# Reading a nanobody interface on a permease

The surface in question is a patch of loops, strands and helix on a permease from Paenibacillus thiaminolyticus, possibly a single domain of that protein. It mixes hydrophobic side chains with acidic and other polar ones, and a 113-residue nanobody covers it with all three CDR loops and part of its framework. Every structure and outcome here is computed, and nothing has been measured.

Target sequence: MSISKTEPEEIEIYNVNSMSMNSGEEDRLLVVLTEPIHLRTIDEAISSARPVEGVAKVAQPHFRIHYNNTNYYVWLSKDEQYGAFMNADQSHTLYSLSDRSINQLQELFNDLHLWREPAGSGTGGGS

Starting nanobody: QVQLQESGGGLVQPGGSLRLSCAASGTIVNFLGVGWYRQAPGKERELVASISFYGNPKYAESVEGRFTISRDNVKNTLYLQMNSLKPEDTAMYYCRDFLTQSWGQGTQVTVSS

Numbering runs sequentially along each chain, without an antibody scheme. Each mutant is compared with the parent sequence, meaning the best design so far, and all changes are made in the nanobody.

## From the CDR3 edge to CDR1

In CDR3, Q101 rests against target A59 and hydrogen-bonds to target H62. Is Q101→K predicted to make the nanobody a weaker binder? Yes, weaker. The mutant has no reliably placed complex, so its contacts cannot be read. A positive charge may suit the neighboring histidine less well than a neutral amide does.

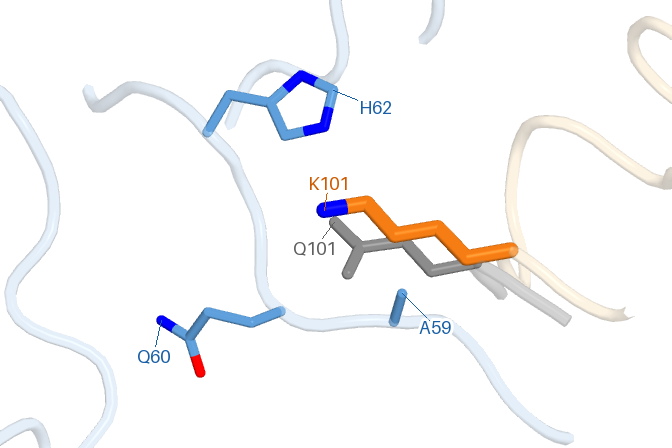
Q101→K near target A59, Q60 and H62, with the old side chain gray, the new one orange and target residues blue. Only one of the repeated predictions is pictured each time, with dashes for its possible hydrogen bonds; some don't hold up in repeat predictions, and the text doesn't count them.

L32 in CDR1 lies against a hydrophobic cluster formed by target V52, Y82 and L94. Is modelled binding tighter or looser after L32→W? Neither, really. Tryptophan keeps target V52 and reaches V55, but gives up Y82 and L94. One set of hydrophobic contacts seems to substitute for another, and the parent keeps leucine.

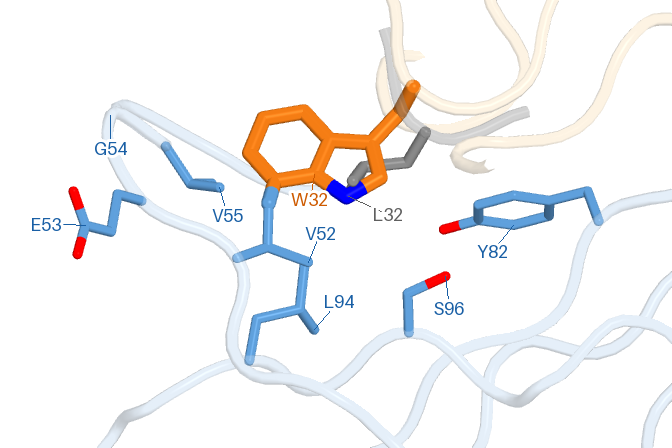
L32→W among target V52, V55, Y82 and L94.

S50 in CDR2 sits against target E80 and hydrogen-bonds to the backbone of target Q81. Would S50→I be expected to make binding worse or better? Worse, and the docking becomes uncertain. Isoleucine has no hydroxyl to offer that backbone, and its branched bulk probably crowds a polar spot.

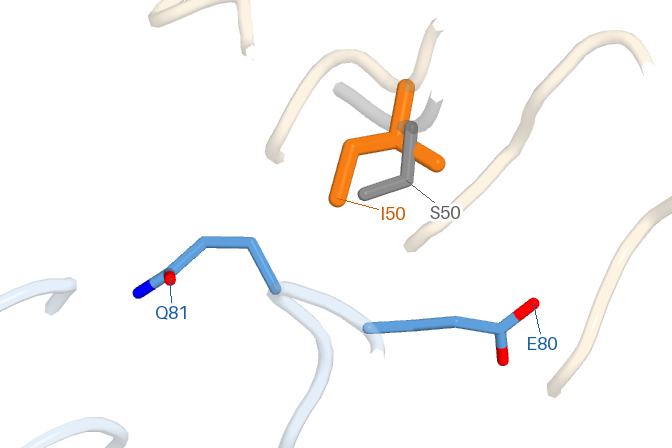
S50→I beside target E80 and Q81.

T27 in CDR1 only grazes target G54, A56 and K57. Does T27→Q improve, impair or maintain predicted binding? It likely maintains it. Glutamine finds no lasting partner on the target, which suggests that this peripheral position contributes little. The change is not kept.

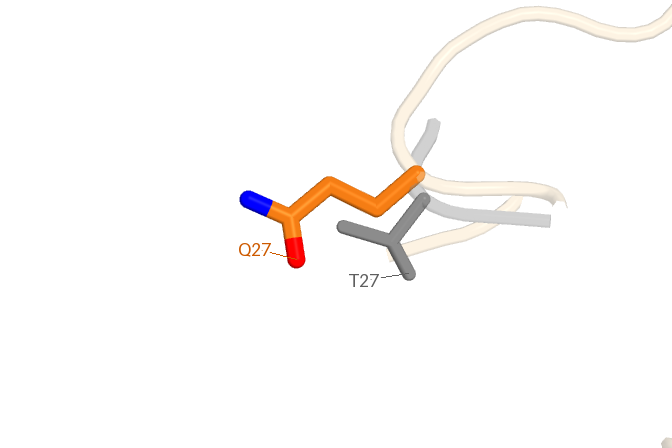
T27→Q with the old binder laid onto the new pose and no target residue close enough to draw.

Next door, I28 brushes target A56. Is I28→V harmful or helpful in the prediction? Neither, apparently, so isoleucine stays. Valine makes no steady contact. Elsewhere, nanobody L99 picks up target V55, L32 loses target L94, and Q101 loses its hydrogen bond to target H62. That bond thus looks dispensable, and its loss alone would hardly explain Q101→K.

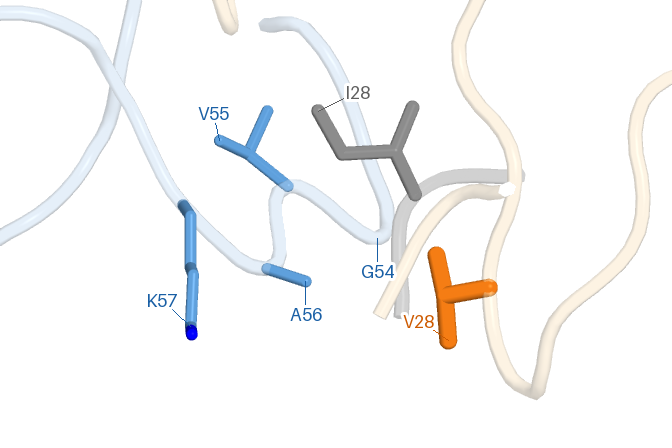
I28→V near target G54, V55, A56 and K57.

## Aromatic side chains and the CDR2 loop

The ring of F98 in CDR3 lies against target S77, E80 and Y82. Is the F98→M mutant predicted to be affinity-enhancing, affinity-reducing or neutral? Neutral, and it is set aside. Methionine loses target S77 but still covers E80 and Y82, so an aromatic ring does not seem necessary here.

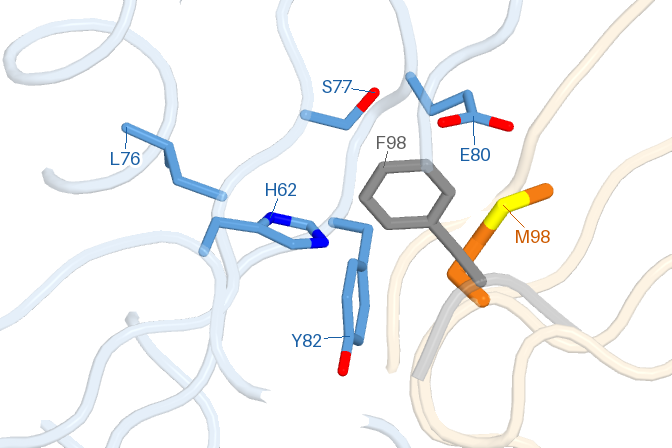
F98→M beside target S77, E80 and Y82.

Y54 in CDR2 nestles against target R50, L97, S98 and D99 and hydrogen-bonds to the backbone of target S96. Does Y54→W weaken computed binding? Yes, it does, and no dependable pose emerges. Tryptophan is also aromatic, but it is larger and places its hydrogen-bond donor differently. This site may need tyrosine's particular shape.

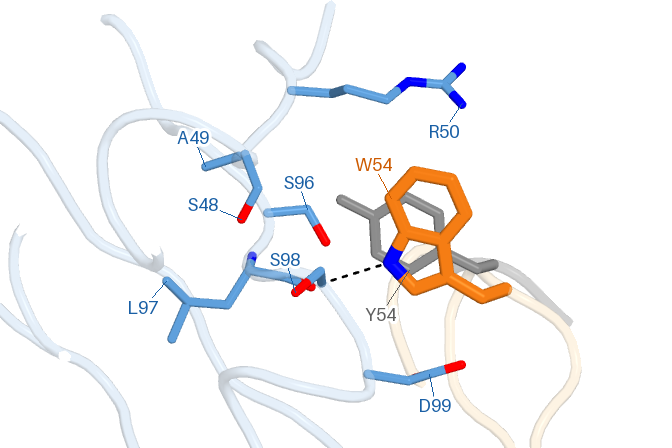
Y54→W near target R50, S96, L97, S98 and D99.

Its neighbor F53 touches target V52 and S96. Should we expect tighter or looser binding after F53→I? About the same. Isoleucine only skims target S96 and no longer leans on V52, so the ring's contacts appear to count for little. The parent retains phenylalanine.

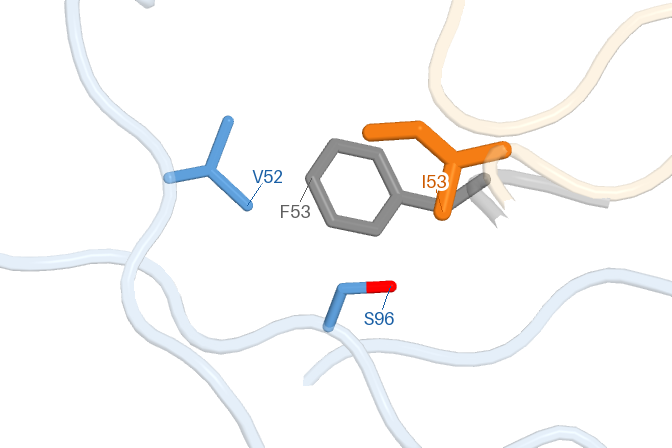
F53→I beside target V52 and S96.

S52, also in CDR2, contacts target Q81 and hydrogen-bonds to target D99. Hypothetically, would S52→V make the nanobody worse or better at binding? Much worse, by prediction, with no trustworthy placement on the target. Valine is only a little larger than serine, but it cannot donate a side-chain hydrogen bond. It probably leaves the aspartate facing a nonpolar group in a tight space.

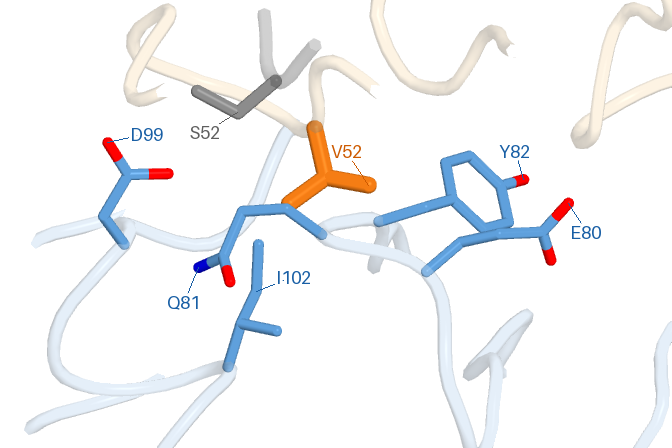
S52→V with the mutant laid onto the earlier design's pose, near target E80, Q81, Y82 and D99.

## CDR3 and the margins of the site

L99 in CDR3 fits against target V58, W75, Y82 and L94, and its backbone hydrogen-bonds to that of target A59. Is L99→K expected to improve, impair or maintain binding? It likely maintains it, and leucine stays. Lysine keeps the backbone bond and all these neighbors except W75, presumably using its hydrocarbon stem in place of leucine. Nanobody R96 gains a salt bridge to target E80, which may offset F53 losing target V52 and Q101 losing its bond to target H62.

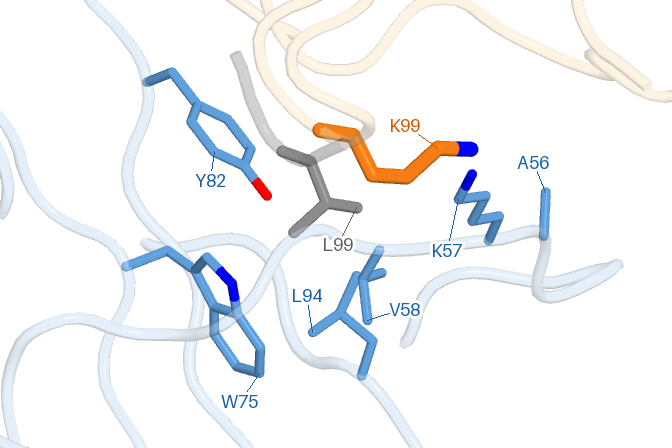
L99→K among target V58, W75, Y82 and L94.

Position 98 still holds phenylalanine, against target S77, E80 and Y82. Is F98→K harmful or helpful to modelled binding? Very harmful, apparently, and the complex is no longer placed with confidence. A nearby glutamate does not guarantee a welcome for lysine. Since methionine is tolerated at a similar length, the likely problem is the charge, which may be too enclosed here.

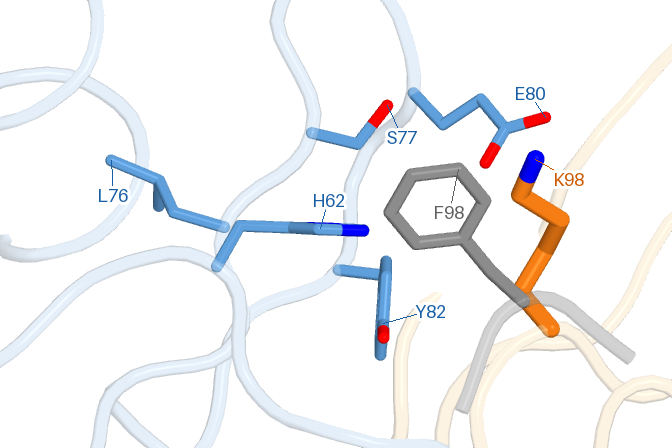
F98→K beside target S77, E80 and Y82.

I51 in CDR2 makes only glancing contact with target Q81. Does I51→D class as affinity-enhancing, affinity-reducing or neutral in the prediction? Affinity-reducing, with an unsettled pose. So slight a contact does not explain the result. This isoleucine usually points into a nanobody's core, where a charge could disturb the loop that presents S50, S52 and Y54.

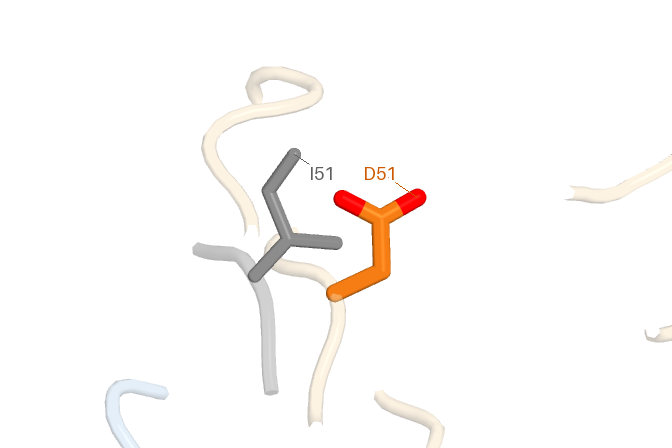
I51→D, with no target residue close enough to draw.

V29 in CDR1 just reaches target G54. Does V29→Y make for a weaker binder in the model? No, binding is essentially unchanged, and valine is retained. Tyrosine forms no stable contact, so its extra surface seems to go unused. Nanobody K58 comes to rest on target D79, while Q101 again loses its bond to target H62.

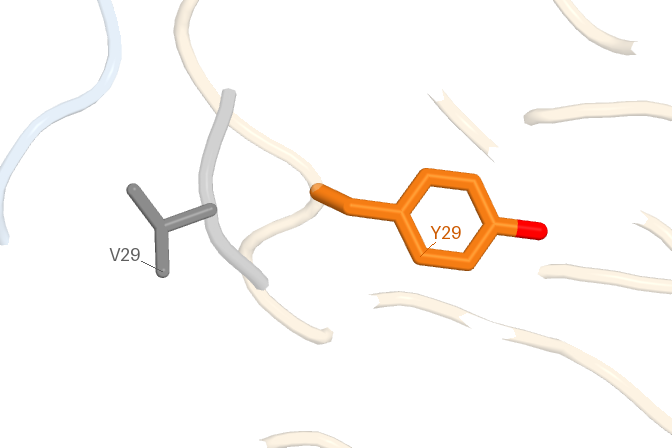
V29→Y with the old binder laid onto the new pose and no target residue near enough to show.

## Around target E80, Q81 and Y82

The parent is still the starting sequence, with F98 against target S77, E80 and Y82. Is predicted binding tighter or looser after F98→S? Tighter, and this mutant becomes the parent sequence. Serine hydrogen-bonds to target E80 and still touches Y82. Nanobody R96 also forms a salt bridge with target E80, and I28 meets target V55. A small neutral donor plausibly serves the glutamate better than phenylalanine, methionine or lysine, while leaving room for the arginine.

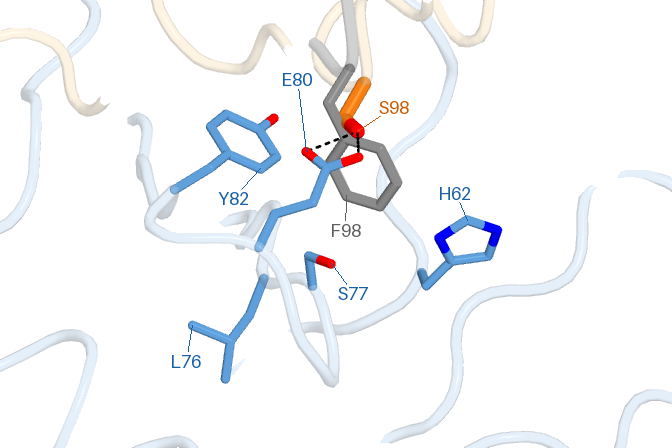
F98→S beside target S77, E80 and Y82.

G33 in CDR1 lies just within reach of target E80 and Y82. Would G33→R be expected to make binding worse or better? Far worse, and no convincing pose remains. Arginine could in principle pair with the glutamate, but there is probably no room for it where glycine lets the two proteins approach closely.

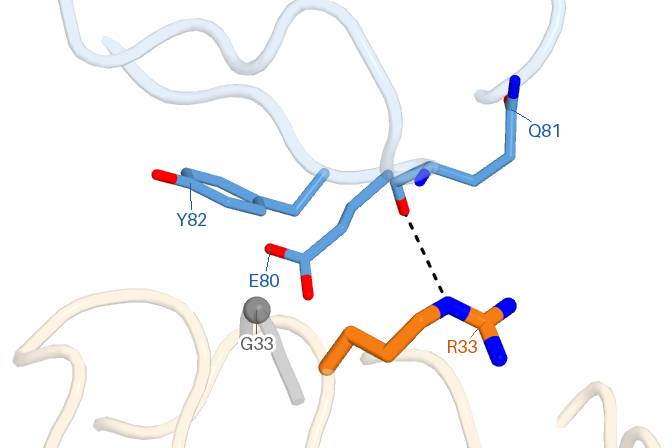
G33→R near target E80, Q81 and Y82.

N56 in CDR2 touches target D99 and hydrogen-bonds to it. Does N56→E improve, impair or maintain computed binding? It likely improves it, and the change joins F98→S in the parent. Glutamate loses the hydrogen bond, lies against target Q81 and D99, and brings a like charge close to the aspartate. The added contact with Q81 may help, but the contacts do not really account for the gain.

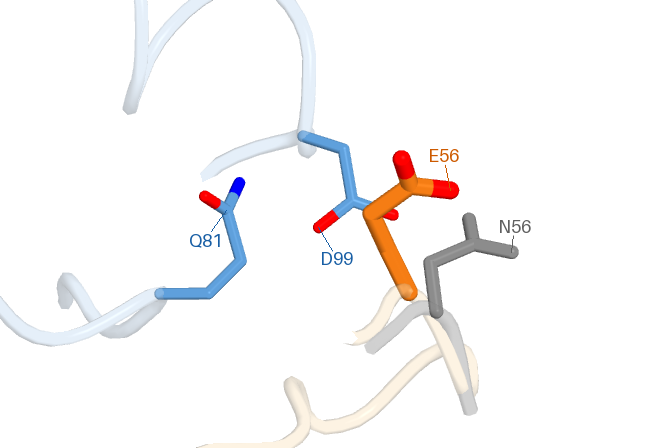
N56→E beside target Q81 and D99.

In this parent, L32 contacts target V52, Y82, L94 and S96. Is L32→V predicted to be harmful or helpful? Helpful, apparently, and it is carried forward too. Valine keeps only target V52 and Y82, so the benefit does not come from additional contacts here. Tryptophan made no difference in the starting sequence, which suggests that bulk is tolerated but unrewarded. A compact side chain may let the loop settle more comfortably.

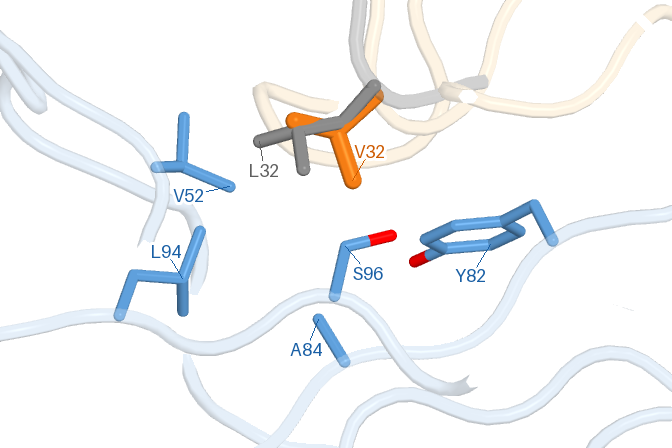
L32→V among target V52, Y82, A84, L94 and S96.

G33, now beside valine, still only grazes target E80 and Y82. Is the G33→F mutant affinity-enhancing, affinity-reducing or neutral in the model? Strongly affinity-reducing, so glycine stays. The ring does contact target Y82, G83 and A84, but nanobody I28 loses target G54 and N30 loses target V52. It seems to wedge CDR1 away from the surface. Together with the arginine result, this points to a lack of space.

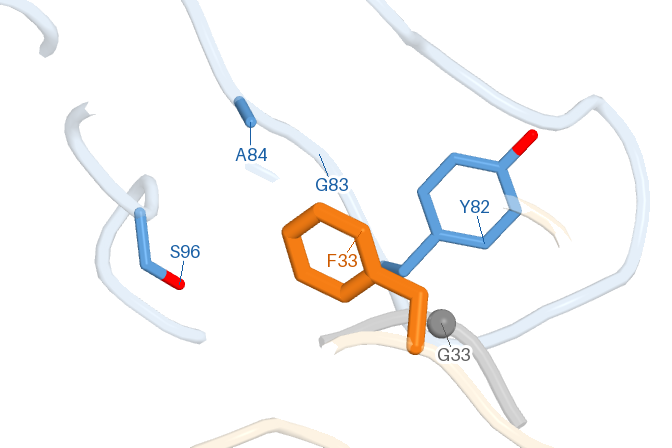
G33→F beside target Y82, G83, A84 and S96.

## What this surface asks of a binder

The best design carries L32→V, N56→E and F98→S. It is predicted to bind far better than the starting nanobody, with a confidently modelled interface.

Final nanobody: QVQLQESGGGLVQPGGSLRLSCAASGTIVNFVGVGWYRQAPGKERELVASISFYGEPKYAESVEGRFTISRDNVKNTLYLQMNSLKPEDTAMYYCRDSLTQSWGQGTQVTVSS

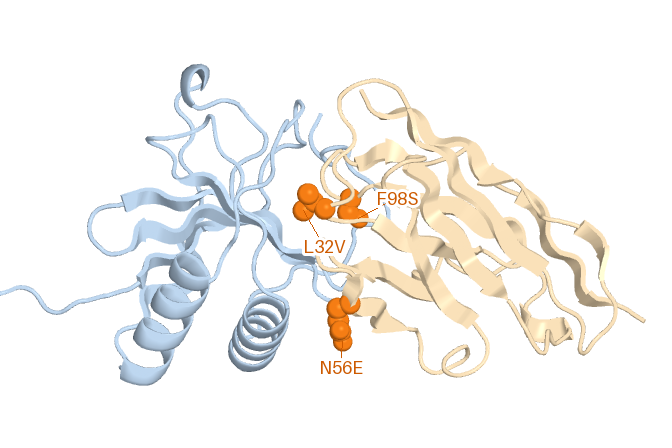
The whole final complex, with the target pale blue, the binder pale orange and the side chains that differ from the start as orange spheres.

The predictions favor small hydroxyl side chains at the polar center of the site. Nanobody S50 bonds to the backbone of target Q81, S52 to target D99, and S98 to target E80. Framework Y37 also bonds to target E80, L47 rests on target D79 and E80, and K58 bonds to the backbone of target D79 and to target Q106, though these three positions are untested. Tyrosine is preferred to tryptophan at 54, against target R50 and the stretch from S96 to D99. Glutamate is preferred to asparagine at 56, for reasons that remain unclear.

On the hydrophobic side, the predictions favor a compact valine at 32 against target V52 and Y82, with glycine beside it at 33. Position 99 supplies a backbone bond to target A59 and an aliphatic chain against target V58, Y82 and L94, a role that leucine or lysine can fill. Positions 27, 28, 29 and 53 tolerate the changes tried but gain nothing from them.

The predictions disfavor branched hydrophobic residues at 50 and 52, large side chains at 33, aspartate in place of I51, and lysine at 98 or 101. Despite the target's acidic residues, they reward a close fit and well-placed neutral hydrogen-bond donors more than added positive charge or bulk.